Mutating a minibinder against a glyoxalase superfamily protein

A tryptophan sits in a loop of the target, followed by a glycine, a proline and a phenylalanine, and two helices of a 65-residue minibinder lie against it. The target belongs to the glyoxalase/bleomycin resistance protein/dioxygenase superfamily. None of these binders has been made or tested; the structures and binding effects are all predictions.

Target sequence: MGTKFNHTIIASTDRVRSAAFYRDLFELAEAPSWGPFTNLLLEDGVLLQFAEPPVEIQMQHYAFLVDDDLFDRAYARLREQGVDHAADPHWQRPGETNTEHGGRGVYFRDPSGHGLEMITRPYL

Starting binder: SKLLPPRPRWMMYYAHLNQVIQAAQAGDLEAFERLKAEAEQFAREQEMEEVFRPVIREIEERMAQ

Predicted starting complex, target first:
């Protein structure tokens, strides 16, 4: 067994609101939360820890691999909720998804302004 | 608003709090006291004690349960 990604801390303006956005969109499990973190688990046990640092948030990019059925449900949620999204990271194709990498992809943002992406096939 | 001026390495403090929490969950009192003291020193150096004191107190209270 080689290297596995285990956890990351996601800066947020409201950790409960941000965690709820990812949880509901991607149908994630909650994990026990202690201290300043609201926690979610990805399918392989990767821990997402949402925190509220009292500083200006530097935007990051987080991409999630989902199967086709989850992509359909999650994309329907984005559209139903009016979440701004695009086929590309520069918003040249707003309101669209892409098929540029052998699957489907879409770009959007989380409640704190982080760039998000969901894809149905790994880039490599 | 409780936004502070930029503080370098702020997210490193949050990563350190994970170590404090893990020591508390394991019941490892020696590691917990050492890691807590390190977190408190960092907060003093960054003039952020008021922001983090309640966080540390919550961890201590849950450990005592």
């Amino acid at each position: 067994m080689g290297t596995k990604f285990n956890h990351t801390i996601i800066a947020s303006t409201d950790r409960v609101r941000s965690a709820a956005f990812y949880r509901d969109l991607f149908e994630l499990a909650e994990a026990p939360s202690w201290g300043p973190f609201t926690n979610l688990l990805l399918e392989d046990g990767v821990l997402l820890q949402f925190a509220e640092p009292p500083v200006e948030i530097q935007m990051q990019h987080y991409a999630f691999l989902v199967d086709d059925d989850l992509f359909d449900r999650a994309y329907a949620r984005l559209r139903e909720q009016g979440v701004d999204h695009a086929a590309d990271p520069h918003w040249q194709r707003p309101g669209e998804t892409n098929t540029e990498h052998g699957g489907r992809g879409v770009y959007f943002r989380d409640p704190s302004g982080h760039g998000l992406e969901m894809i149905t096939r790994p880039y490599l | 608003s409780k936004l502070l001026p930029p503080r370098p390495r702020w997210m490193m403090y949050y990563a350190h709090l994970n170590q404090v929490i893990q020591a508390a969950q394991a019941g490892d009192l020696e590691a917990f006291e050492r890691l807590k003291a390190e977190a408190e020193q960092f907060a003093r150096e960054q003039e952020m004690e008021e922001v983090f004191r309640p966080v540390i107190r919550e961890i201590e209270e849950r450990m005592a349960q």

The binder surrounds that tryptophan, W34, with I21, A24 and Q25 from helix 1 and R62 from helix 3. Earlier in helix 1, N18 and Y14 reach the target's F37 and nearby strands, while W10 lies along a second target loop at P53, P54 and V55.

Trial 1 is Y14K+R62M. Y14 lies among the target's P36, F37, A51 and P53 and hydrogen-bonds to its E52 backbone; R62 rests on target W34 and bonds to the S33 backbone. Under these mutations, the interface is predicted to weaken. No reliable pose emerges, plausibly because a charged lysine is a poor substitute for a ring in nonpolar surroundings.

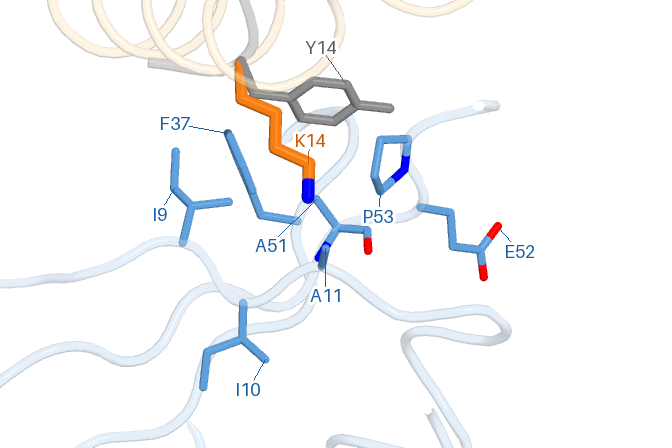
Y14K laid onto the earlier pose, with the old side chain gray, the new one orange and target residues, including F37, A51 and P53, blue. Only one of the repeated predictions is pictured each time, with dashes for its possible hydrogen bonds; some don't hold up in repeat predictions, and the text doesn't count them.

Trial 2, N18I+R62N, changes that arginine along with N18, which touches target F37 and hydrogen-bonds to Q49. Honestly, the mutant looks like a step backward in the prediction. Its placement is uncertain, but isoleucine cannot supply that bond, and asparagine may be too short to reach target S33.

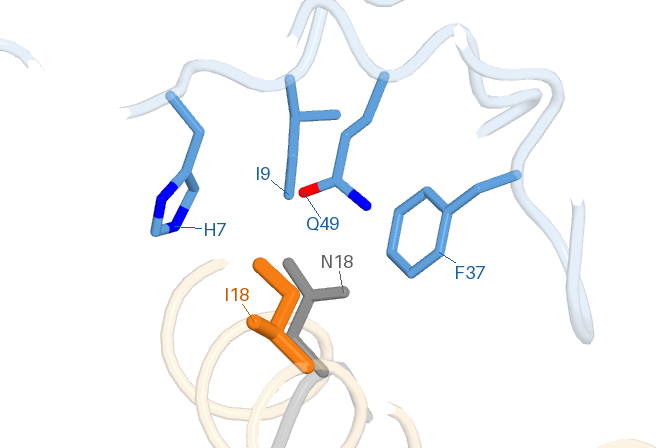
N18I beside target H7, I9, F37 and Q49.

Trial 3, Y14L+N18G, replaces the ring and the amide that meet target F37. The change decreases the binder's predicted affinity. There is no dependable pose to inspect, though glycine removes a side chain and may also loosen helix 1.

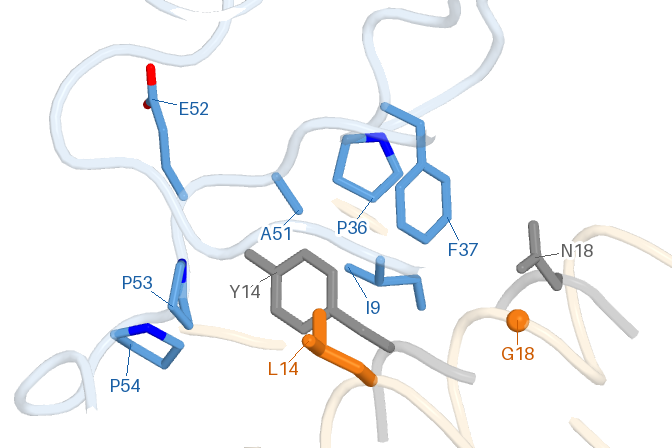
Y14L+N18G near target P36, F37, A51 and P53.

Trial 4, R7I+N18Q, alters R7, which leans on target V55, and lengthens the amide facing target Q49. For this variant, we'd expect binding on par with the starting design's. I7 meets target Q58, and Q18 keeps the Q49 bond without the F37 packing. Binder Y14 gains target I9 while W10 loses P53, so the exchanges may cancel.

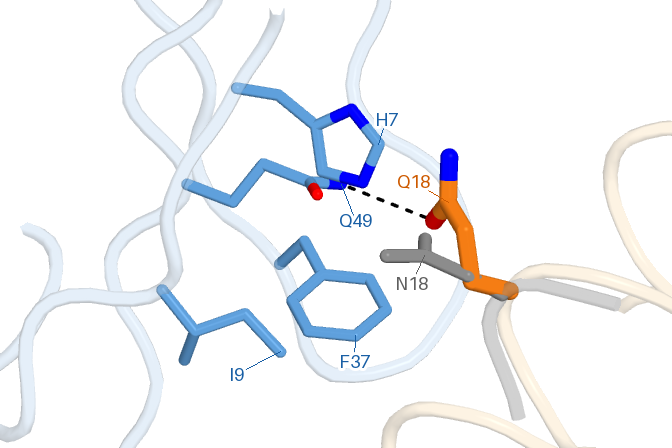
N18Q with target H7, I9, F37 and Q49.

Trial 5, W10L+Y14K, replaces both aromatics that touch target P53. It may render the binder less potent at binding than the starting design, according to the prediction. The binder finds no convincing position, perhaps because the target's prolines need broad rings to lie against.

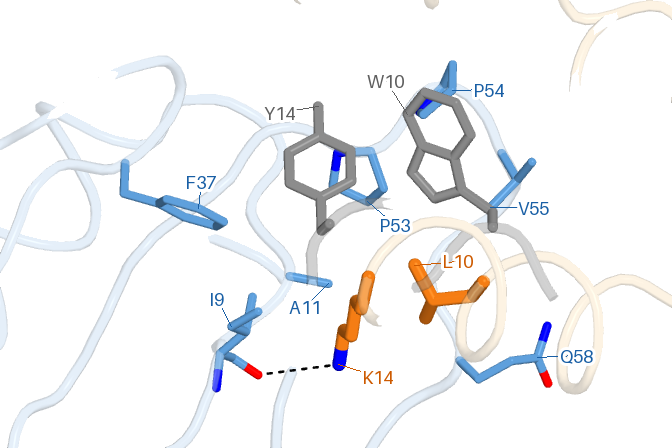
W10L+Y14K near target F37, P53, P54 and V55.

Trial 6 is L4I+A24Y+Q25L. L4, in the binder's opening loop, touches target P54 and shares a backbone hydrogen bond with it; A24 and Q25 flank target W34. Under these mutations, the modelled interface becomes neither stronger nor weaker. I4 lets go, Y24 and L25 stay on W34, and Y14 picks up target I9. This edge of W34 seems to accept varied side chains.

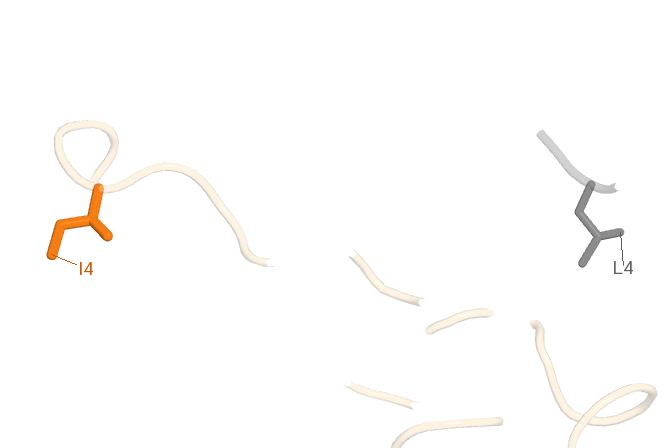
L4I, with the old binder laid onto the new pose and no target residue near enough to draw.

Trial 7, Y14V+N18L, puts aliphatic residues where the binder hydrogen-bonds to target E52 and Q49. The modelled mutant looks like a step backward. It has no trustworthy pose, which suggests that hydrophobicity alone cannot replace the original shapes and polar groups.

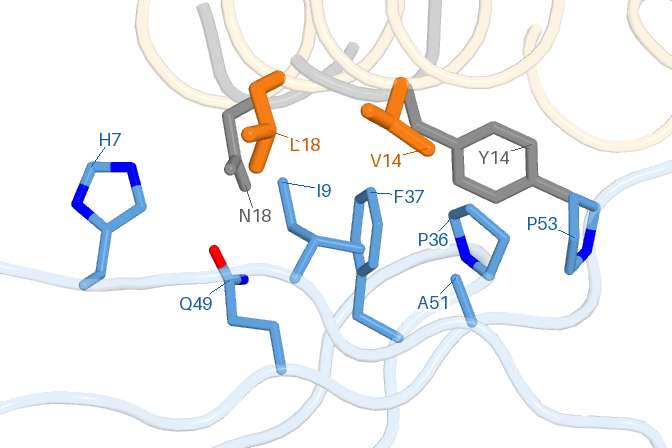
Y14V+N18L facing target P36, F37, Q49 and P53.

Trial 8, K2H+Y14N+N18Y, swaps the ring and amide over target F37 and changes a loop lysine that grazes target P54. Together, these changes lower the computed affinity. The pose is unresolved; presumably ring and amide each suit their own patch of the target.

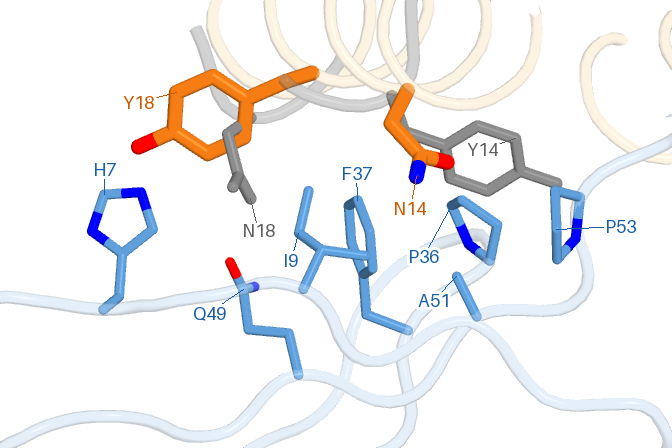
Y14N+N18Y among target I9, F37, Q49 and A51.

Trial 9, R57E, reverses a charge on helix 3 at a position with no lasting target contact. We'd expect this variant to bind more strongly than the starting design, and it becomes the best design so far. E57 makes no lasting contact either. Binder Y14 gains target I9, while packing fades between W10 and target V55, and between binder V55 and target P36. These shifts don't explain the gain; longer-range electrostatics might.

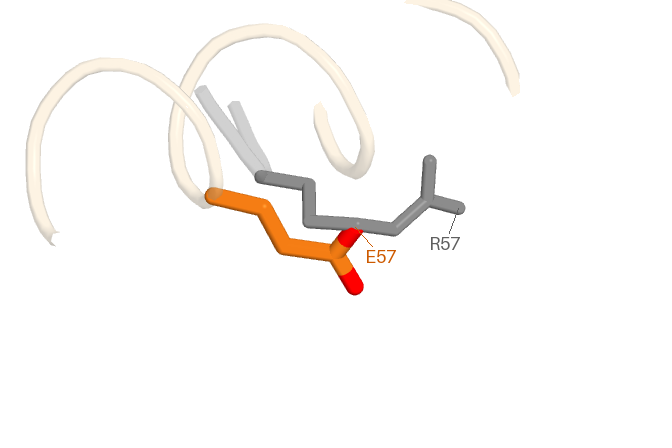
R57E, with no target residue close enough to show.

Trial 10 adds N18Y+R62W to that design, putting large rings in place of the hydrogen-bond partners of target Q49 and S33. The pair is predicted to render the binder far less potent at binding. No clear pose survives, and crowding or lost polar contacts could be responsible.

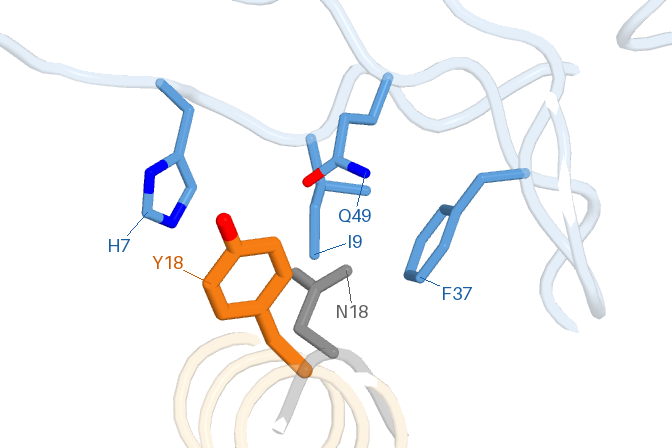
N18Y beside target H7, I9, F37 and Q49.

Trial 11, N18S+E58R, shortens the partner of target Q49 and reverses the charge of E58, which brushes target G35. Under these mutations, the predicted interface becomes much weaker. The binder cannot be placed with confidence. Serine may fall short of Q49, though the arginine could matter too.

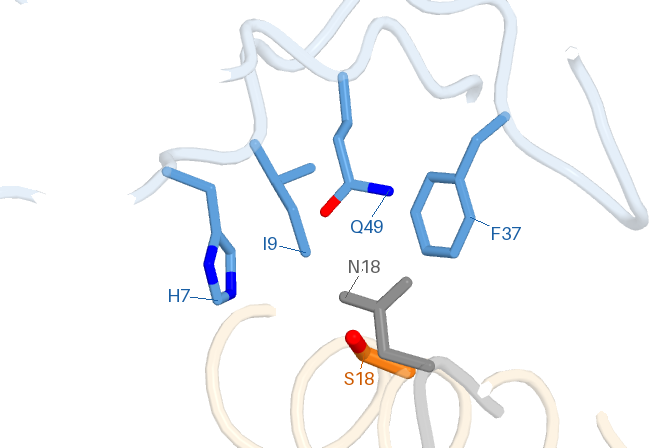
N18S near target H7, I9, F37 and Q49.

Trial 12 is M11A+A39F+V55F. M11 rests on target I9, A39 in helix 2 has no steady target partner, and binder V55 skims target G35 and P36. Honestly, the prediction looks like a wash. F55 settles onto G35 and P36 and W10 regains target V55, but A11 hardly reaches I9, so gains may offset a loss. None of these mutations is kept.

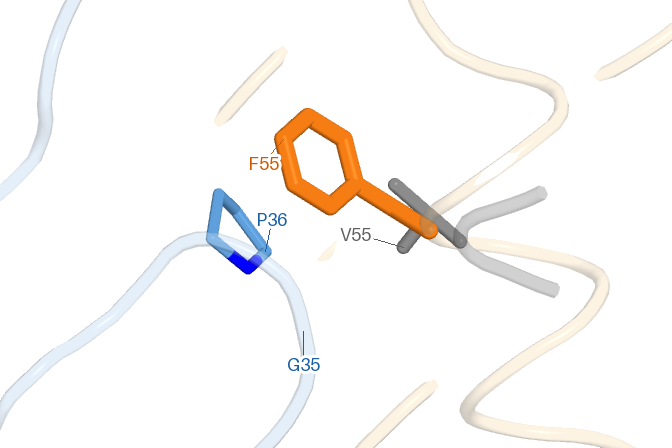
Binder V55F against target G35 and P36.

Trial 13 tries that phenylalanine in different company, R7N+Q22R+V55F. In the best design so far, neither R7 nor Q22 holds a target contact, and binder V55 only skims the tryptophan's loop. The change increases predicted affinity, and all three mutations carry forward. F55 again covers target G35 and P36, N7 meets target Q58, and R22 grazes target N6 and H7. Binder P6 gains target V55, and M11 moves from target I9 to P53. A flat ring should suit a glycine-proline surface, but the credit belongs to the set.

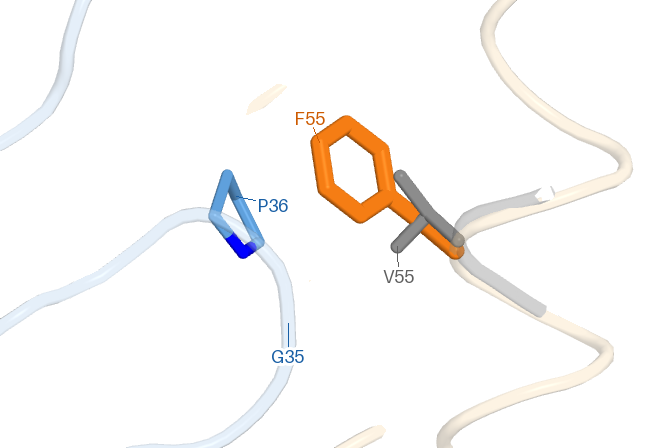
Binder V55F alongside target G35 and P36.

Trial 14, N18E+A24V+F55A, removes that new ring, charges the partner of target Q49 and enlarges the alanine on target W34. We'd expect binding far weaker than that of the best design so far. E18 keeps target F37 but bonds to H7 instead of Q49, and V24 stays on W34. A55 loses contact, as do binder E58, which had bonded to the target's G35 backbone, and I59, which had touched W34. Helix 3 appears to lose much of its grip.

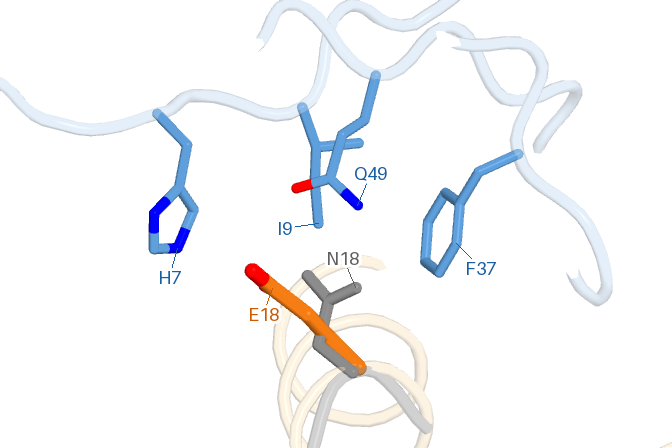
N18E with target H7, I9, F37 and Q49.

Trial 15, M11S, changes only the methionine now lying on target P53. It may leave the binder less potent at binding, going by the prediction. S11 has no stable contact and binder P6 leaves target V55, although L4 recovers its hold on target P54. Lost nonpolar packing is the likely cost. The earlier alanine was tolerated, but in another background and with V55F possibly compensating.

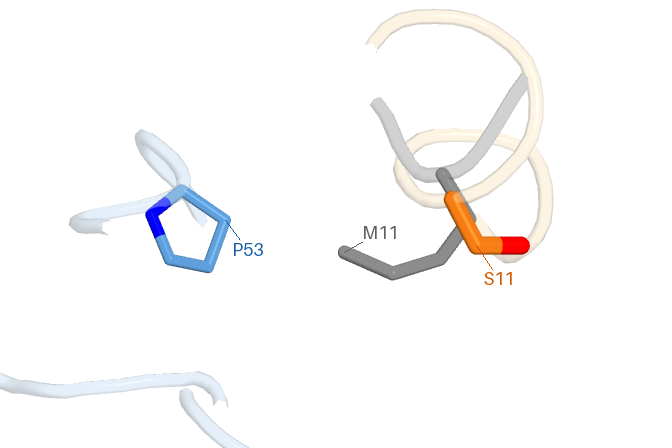
M11S next to target P53.

Trial 16 is I59V+A64S, both in helix 3, where I59 touches target W34 and A64 has no steady target contact. Under this pair, the computed interface becomes stronger, giving a new best design so far. V59 still touches W34 and S64 remains free, so the contacts offer no explanation. The smaller valine may simply fit more comfortably.

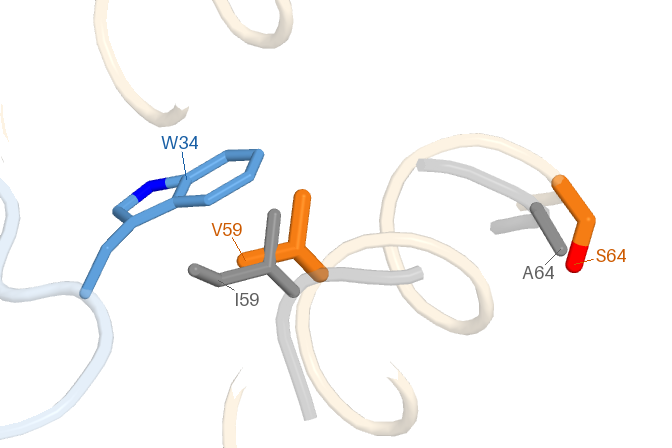
I59V+A64S with target W34.

Trial 17 is Y14F+F55V+R62H. Y14 now sits among target I9, P36, F37, A51 and P53 without its E52 bond; F55 covers target G35 and P36, and R62 holds S33 and W34. As modelled, this mutant looks like a step backward. F14 retains the tyrosine's packing, but binder V55 hardly reaches the loop, and H62 keeps W34 while losing the S33 bond. That points toward helix 3, without clearing Y14F.

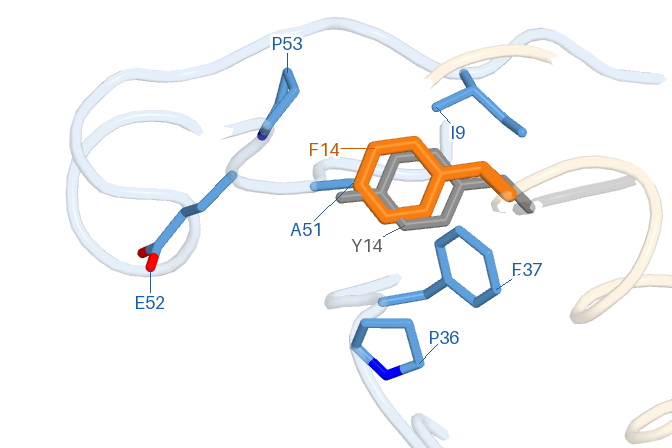
Y14F among target I9, P36, F37, A51 and P53.

Trial 18, Q25F+V59K, changes residues that meet target W34 from different helices. The change sharply decreases the binder's predicted affinity. Both new side chains still touch W34, but binder E58 loses its bond to the target's G35 backbone. Since leucine was tolerated at 25, the suspects are the bulkier ring there and the long, charged lysine.

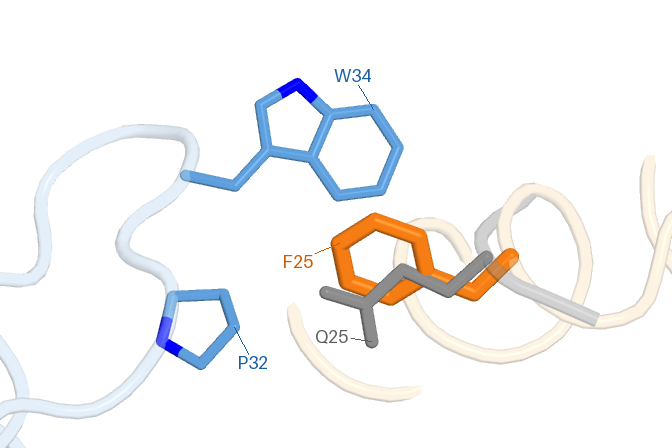
Q25F beside target P32 and W34.

Trial 19, N18H+A24G+Q25M, alters the partner of target F37 and Q49 and the pair flanking target W34. For this variant, we'd expect much weaker binding than for the best design so far. Yet H18 keeps F37 and the Q49 bond, and M25 stays on W34. G24 only grazes W34 and M11 loses target P53, which hardly accounts for so large a drop. Glycine may destabilize the helix, or histidine may nudge it out of position.

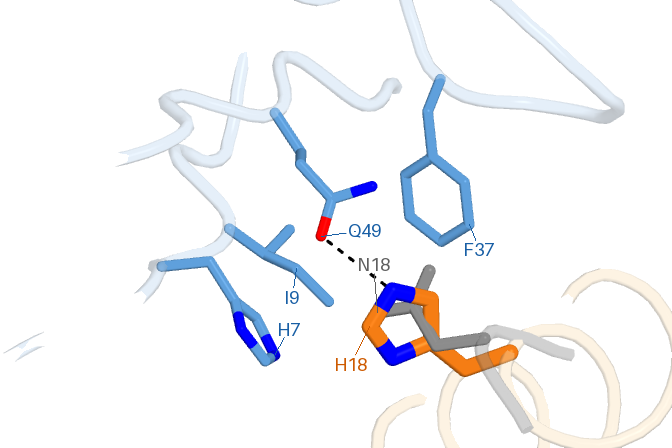
N18H facing target H7, I9, F37 and Q49.

The best design overall comes from trial 16. It carries R7N+Q22R+V55F+R57E+I59V+A64S, has a confidently modelled interface, and is predicted to bind far better than the start.

Final binder: SKLLPPNPRWMMYYAHLNQVIRAAQAGDLEAFERLKAEAEQFAREQEMEEVFRPFIEEVEERMSQ

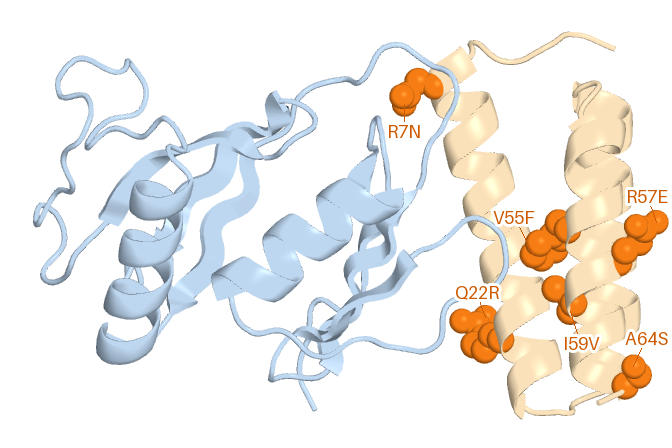
The whole final complex, with the target pale blue, the binder pale orange and side chains that differ from the start as orange spheres.

The predictions favor a binder that lays rings against this target's proline-bearing loops: W10 along target P53 to V55, Y14 between target P36, F37 and P53, and F55 over target G35 and P36. Methionine at binder position 11 is preferred to serine. At 18 they favor an amide that reaches target Q49, since only the glutamine variant held level with asparagine, although 18 was never changed alone. Around target W34 they favor compact nonpolar residues, I21, A24 and V59, with E58 and R62 bonding to the target loop's backbone and some latitude at 24 and 25. Off the interface, glutamate is preferred to arginine at 57.

The things to avoid, all inferred from combined mutations, are a nonaromatic residue at binder position 14, loss of the amide at 18, replacement of R62, a small side chain at 55, glycine on the binding face of helix 1, and phenylalanine at 25 together with lysine at 59.